# Reshaping a nanobody interface against a flavodoxin family protein

The starting design is a 113-residue nanobody (VHH) that sits against a flavodoxin family protein from Aquimarina, using all three of its binding loops, CDR1 to CDR3.

Target sequence: MKTVIILGSSNSSGHTKLLTDSIIRKANHPIDVINLNDYQINYFDYEHKNKNDDFLKIINKIVHDYDTFLFATPVYWYAMSGIMKVFFDRLTDIITIKKDLGKKLRGKNMAVATSSTGDHLNELFWLPFSKTAYYLGMDFLGGVHTLQNKKDDEDIEKILKLLNIPNLIESELLK

Starting nanobody: QVQLQESGGGLVQAGGSLRLSCAASGNNAFPAIMGWYRQAPGKEREFVAAIRFNGRTNYADSVKGRFTISRDNAKNTVYLQMNSLKPEDTAVYYCASIRLDYWGQGTQVTVSS

This is the structural model for those sequences.
């Protein structure tokens, strides 16, 4: 199984990028990164005037090359980052004008890693991810929240567990 | 820390029913895949049932058709409905977060003949 991190941070030198680097360094196999800041992804538009920007290029790559997607985002105002939210809004394109790409997400895995300075995160943060995974036919594996001011070795190990655990549909369940 | 708390165990006659509950709480992870394991005295812990966030389930062969796992995502609680209980179902039942490896303290289920 191949994994990609989809990194959505407004600060390419920020703590979420550092978390991503630490996950990759500690992984026992290669994990690729798509940094959304490296691409031109415009706001969702009902007339699809932006359909030729980088959004569909990213989607085409990830549905063909990977089985598991780790969304990495800071917590901004109790939610995912703005650039991550733009990416999520643009998923409307793959259920309307590019339905064939959207269908290729079925059966793939989604996980979330998030970071913030405070520990006030609650279950509502995860809801946009879990409901989007459900709607697209993806399997939501869960998420881990890390604190920027603390050692995160245990949190990184839990993130790696999310990414390496076999799919439960195969009827073998792990402890 | 994610914490898992089981409840609903007890003593029941063979053929009877029990419903176990597992409430998840905590602030540093979201355990989307939850399950039940059991351990009888002198035996290894064994898988019983699991449920994914989307409601898809898996069961051990020994409990299929008798046990039903379900979840209430609004309450962050997982349930195990155990029907047609047999003496061999006697065990300590543990709630677990399958991908994140969190475990509850266990609840005793005893089925008398």

Every structure and every ranking of binding here is a computer prediction, not a measurement. Residues are numbered sequentially along each chain, not by an antibody convention.

CDR1 lies along a target strand, where the nanobody's Asn28 and Phe30 form backbone-to-backbone hydrogen bonds with His145 and Gly143, respectively. Phe30 also rests against target Trp126 and Phe140, and nearby Ala32 against Phe140 and Leu141. In CDR2, Arg52 forms a salt bridge with target Asp139, while Phe53 and Asn54 meet Ser130 and Tyr134 on a target helix. In CDR3, Arg99 contacts target Leu141, Leu162 and Ile165, Leu100 and Tyr102 lie against target Lys158, and Asp101 pairs with target Lys161.

Each round applies one or more swaps to the running best, which is initially this design. Swapped residues always belong to the nanobody.

1. Phe30→Leu replaces the CDR1 ring that rests against target Trp126 and Phe140. The variant ranks lower, and the starting design remains the running best. No reliable pose emerges, so the new contacts are unknown. A smaller, branched side chain plausibly covers the two aromatic partners less well than a flat ring does.

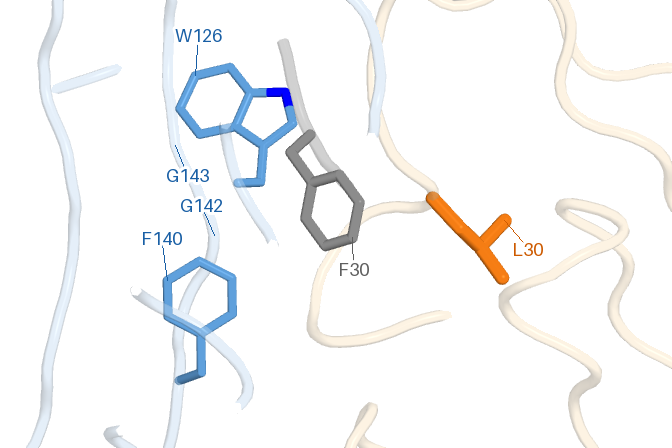
Phe30→Leu is laid onto the earlier pose, with the old side chain in gray, the new one in orange, and target Trp126, Phe140 and Gly143 in blue. Dashes in these pictures mark polar contacts in a single prediction; only those that persist from model to model count as bonds in the text.

2. Phe53→Tyr adds a hydroxyl to the CDR2 ring that touches target Ser130. The swap is computed to be favorable and is carried forward. Tyr53 hydrogen-bonds to Ser130 and also contacts target Phe140, so it appears to suit a site that is both polar and aromatic. Shifts elsewhere may contribute: nanobody Ile33 reaches target Ile165, nanobody Asn58 bonds to target Glu170, and Arg99 in CDR3 leaves target Leu162 for Leu173.

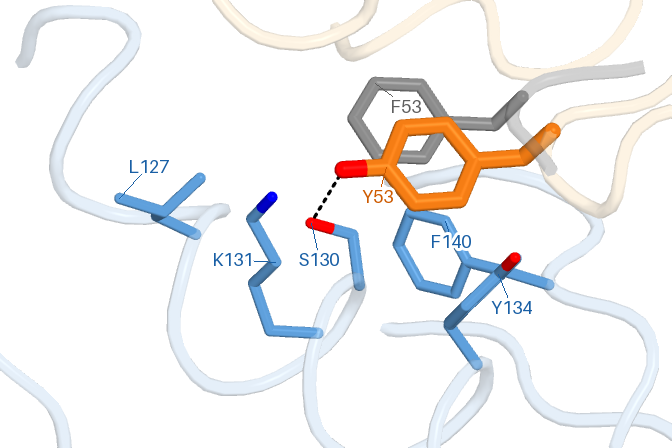
Phe53→Tyr is shown with target Ser130, Tyr134 and Phe140.

3. Ala29→Asp puts a negative charge in CDR1, where alanine only grazes target Trp126, Gly143 and Val144. The design ranks higher and becomes the running best. Asp29 lies against Val144, hydrogen-bonds to the backbone of target His145 and forms a salt bridge with target Lys158. These gains at a little-used position probably outweigh the lost contact between nanobody Arg99 and target Leu173.

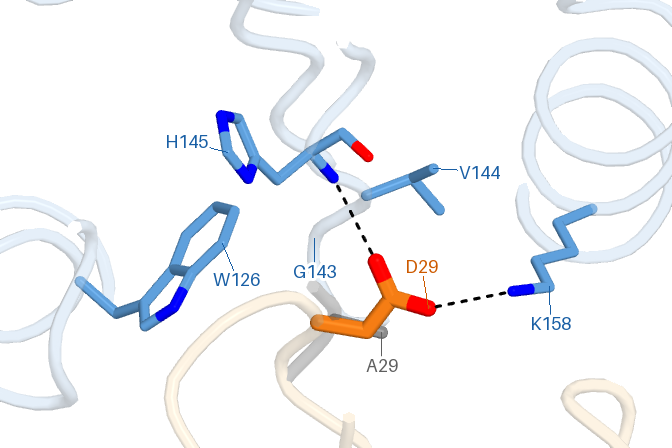
Ala29→Asp appears beside target Val144, His145 and Lys158.

4. Arg52→Gly removes the CDR2 side chain that pairs with target Asp139. The result is inferior by the score, so Arg52 stays. Glycine makes no consistent contact with the target. Nanobody Asn54 and Arg56 engage Asp139 instead, and Ile33 reaches target Leu141, but these contacts apparently cannot replace the original salt bridge. Glycine may also loosen the loop.

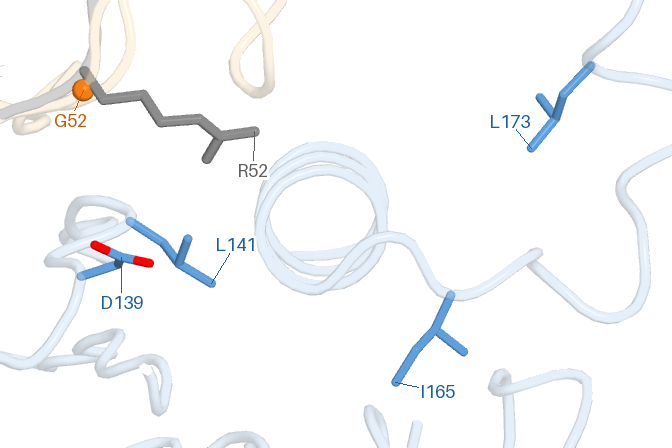
Arg52→Gly is shown with target Asp139, Leu141, Ile165 and Leu173.

5. Asn28→Met changes a CDR1 residue that now hydrogen-bonds to target His145 through both backbone and side chain. This variant ranks far worse and is set aside. It cannot be placed on the target with confidence. Methionine lacks asparagine's amide, so the loss of a polar link to the strand is a reasonable explanation.

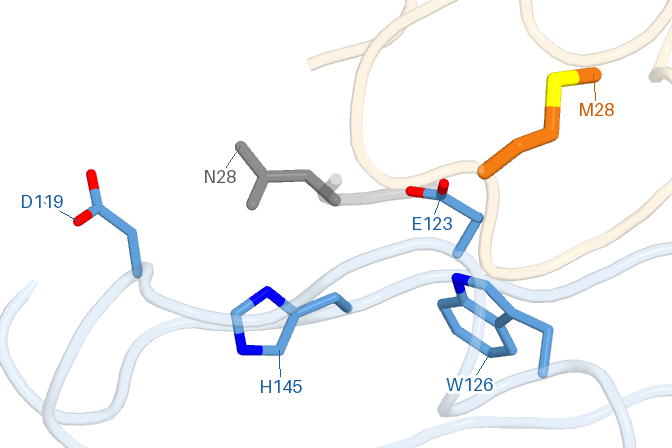
Asn28→Met is overlaid on the earlier pose near target Asp119, Glu123, Trp126 and His145.

6. Asn54→Asp turns an amide into a carboxylate at a CDR2 position in faint contact with target Tyr134 and Asp139. The swap is computed to be strongly unfavorable, leaving the running best unchanged. There is no dependable pose to inspect. Because the two side chains are nearly the same size, repulsion from the negatively charged Asp139 is a likely cause.

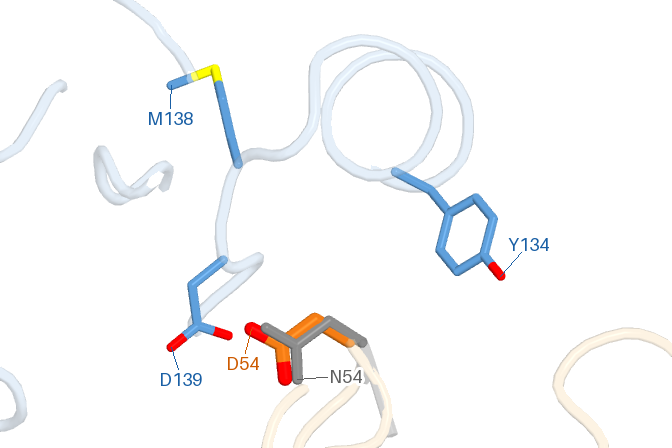
Asn54→Asp is laid onto the earlier pose beside target Tyr134, Met138 and Asp139.

7. Asn28→Trp puts a large aromatic group in place of the amide that bonds to target His145. The design ranks far lower, and Asn28 is retained. Its placement is uncertain. Tryptophan and methionine differ in shape, but both are bulkier and more hydrophobic than asparagine, which suggests that this site prefers a compact polar residue.

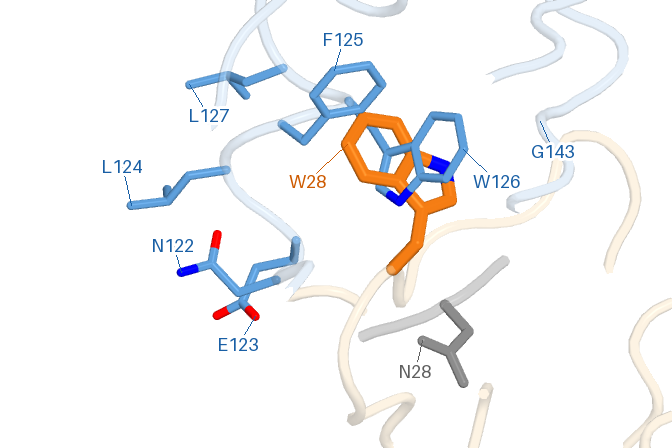
Asn28→Trp is overlaid on the earlier pose near target Asn122, Glu123, Trp126 and Gly143.

8. Tyr53→Phe + Asn54→Ile alters two neighbors in CDR2. Tyr53 bonds to target Ser130 and touches Phe140, while Asn54 only brushes target Tyr134 and Asp139. The pair ranks better, and both swaps enter the running best. Phe53 gives up the hydrogen bond but keeps its packing, and Ile54 settles against Tyr134. Elsewhere, nanobody Tyr37 and Arg99 gain contacts with target Leu174 and Leu173, respectively. Hydrophobic contact with the Tyr134 ring could explain the gain, although neither swap is tested alone in this background.

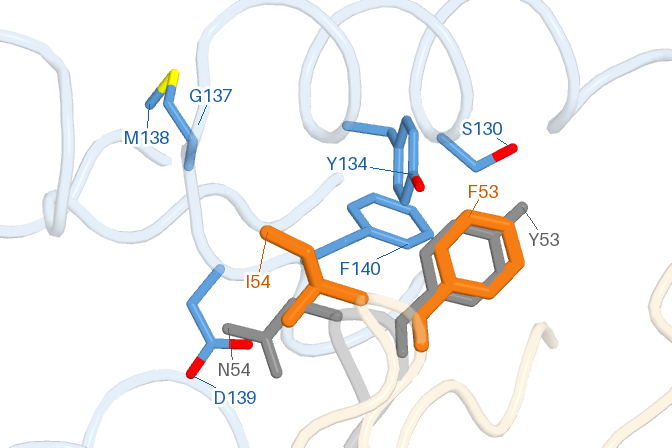
Tyr53→Phe + Asn54→Ile is shown with target Ser130, Tyr134, Asp139 and Phe140.

9. Phe30→Tyr adds a hydroxyl to the ring lying against target Trp126 and Phe140. The variant ranks worse, so Phe30 stays. Tyr30 keeps both contacts and the backbone bond to target Gly143, so the contacts do not explain the decline. One possibility is that the hydroxyl is partly buried without a partner.

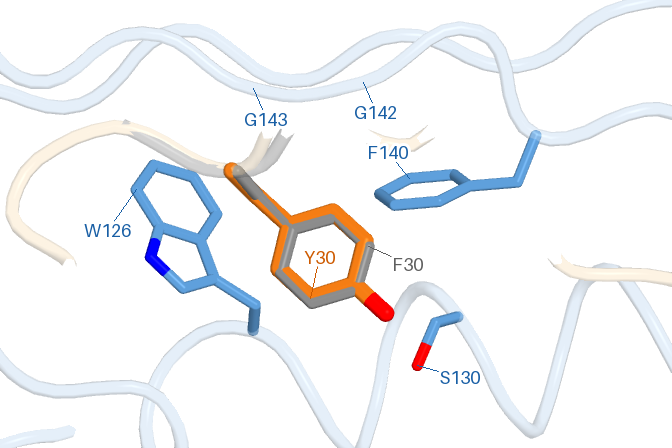
Phe30→Tyr appears among target Trp126, Ser130, Phe140 and Gly143.

10. Tyr102→Trp enlarges the CDR3 residue that now hydrogen-bonds to target Lys158. By the score the variant is far inferior, and it is dropped. The predicted pose is too uncertain to give contacts. Tryptophan has no hydroxyl to accept a hydrogen bond from lysine, and its larger ring system may fit poorly.

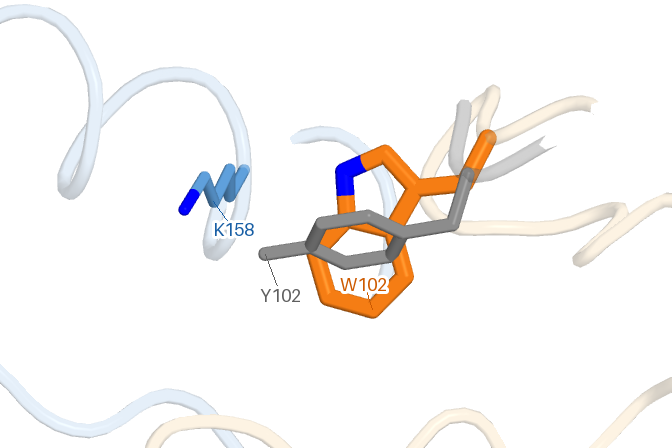
Tyr102→Trp is shown next to target Lys158.

11. Tyr102→Phe keeps the ring but removes the hydroxyl available to target Lys158. The swap is computed to be unfavorable, and Tyr102 remains. Phe102 hardly reaches the lysine, and a regained salt bridge between nanobody Asp101 and target Lys161 does not make up the difference. Both replacements at this position point to a useful role for the hydroxyl.

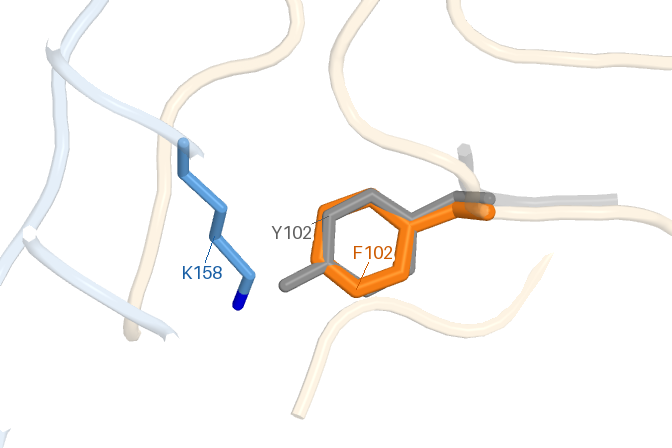
Tyr102→Phe appears beside target Lys158.

12. Asn27→Met replaces a CDR1 residue that bonds to the backbone of target Asp119 and touches Leu121 and Asn122. The design is superior by the score and becomes the running best. Met27 lies along target Asn122 and Glu123, and its backbone hydrogen-bonds to target Trp126. The flexible side chain may let the loop settle more comfortably against this helix.

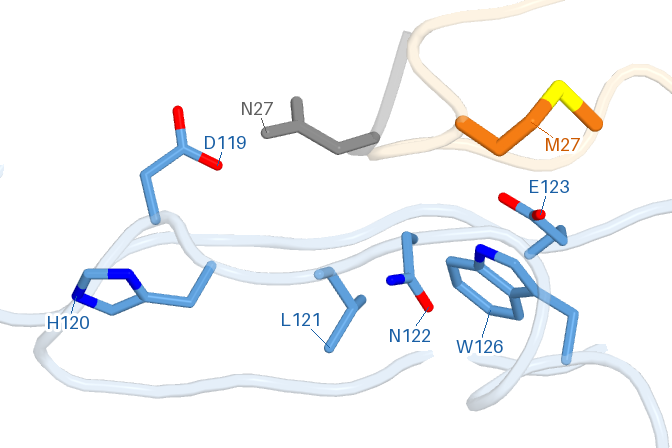
Asn27→Met is shown with target Asp119, Leu121, Asn122, Glu123 and Trp126.

13. Met27→Phe + Phe30→Tyr changes two CDR1 residues, the first lying against target Asn122 and Glu123 and the second against target Trp126 and Phe140. The combination ranks lower, and neither swap is kept. Both positions preserve their contacts, although nanobody Arg99 loses touch with target Leu168. Tyr30 is unfavorable alone in round 9 and could account for the result, leaving the effect of Phe27 unresolved.

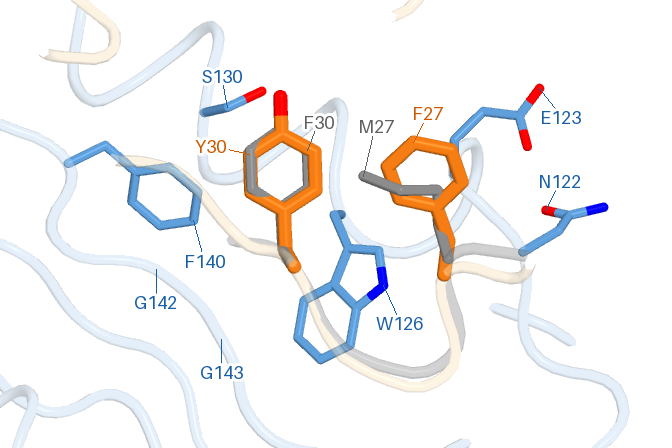
Met27→Phe + Phe30→Tyr appears with target Asn122, Glu123, Trp126 and Phe140.

14. Ala32→Gly removes the CDR1 methyl group that sits against target Phe140 and Leu141. The variant is inferior by the score, so Ala32 is retained. Glycine only skims that surface, and nanobody Asn58 loses its contacts with target Glu170 and Leu174. The methyl probably fills a small space and helps steady the loop.

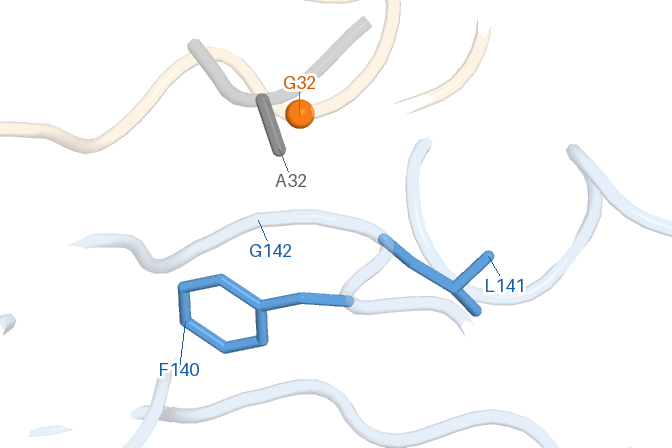
Ala32→Gly is shown against target Phe140, Leu141 and Gly142.

15. Phe30→Trp enlarges the ring that meets target Trp126 and Phe140. The design ranks far worse, and the running best stands. Trp30 keeps those contacts and the backbone bond to target Gly143, and it also reaches target Glu123. The contacts alone do not explain so large a fall, though the extra bulk may strain the fit.

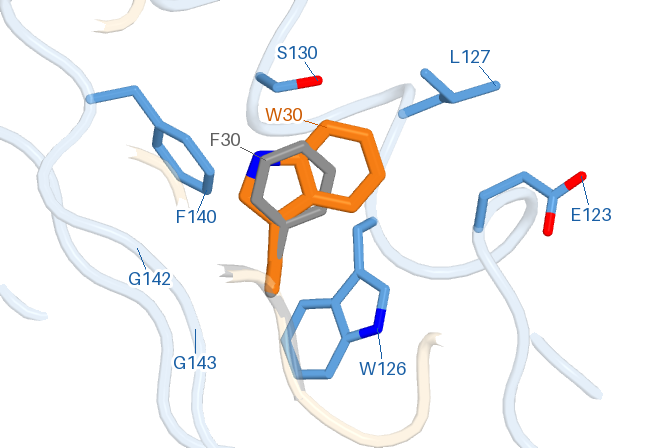
Phe30→Trp appears among target Glu123, Trp126, Phe140 and Gly143.

The overall best is the design from round 12, which differs from the start by Asn27→Met + Ala29→Asp + Asn54→Ile, with position 53 back at phenylalanine. It ranks far higher than the starting design, and its interface is predicted with confidence.

Final nanobody: QVQLQESGGGLVQAGGSLRLSCAASGMNDFPAIMGWYRQAPGKEREFVAAIRFIGRTNYADSVKGRFTISRDNAKNTVYLQMNSLKPEDTAVYYCASIRLDYWGQGTQVTVSS

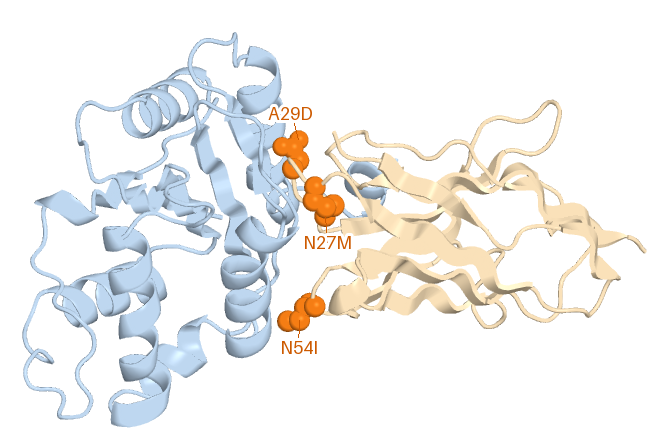
The final complex shows the target in pale blue and the nanobody in pale orange, with the side chains that differ from the start as orange spheres.

The predictions favor a binder whose CDR1 follows the target strand from Gly143 to His145. That loop does best with phenylalanine at 30 against target Trp126 and Phe140, alanine at 32 against Phe140 and Leu141, aspartate at 29 facing Lys158, and methionine at 27 beside Asn122 and Glu123. Asparagine is preferred at 28, although its bonds to His145 are not among the final design's contacts.

In CDR2, they favor arginine at 52 for target Asp139 and an aromatic ring at 53, with phenylalanine there accompanied by a hydrophobic isoleucine at 54 against target Tyr134. In CDR3, they favor tyrosine at 102 to hydrogen-bond with target Lys158. Nanobody Ile98, Arg99 and Leu100, along with Ile33, Asn58 and framework Tyr37 and Phe47, cover the target's C-terminal region in the model, but no swap tests them.

The changes to avoid, by these predictions, are bulky hydrophobic residues at 28, a negative charge at 54, glycine at 32 or 52, and loss of the hydroxyl at 102. Position 30 appears especially exacting, since smaller, larger and more polar replacements all rank below phenylalanine.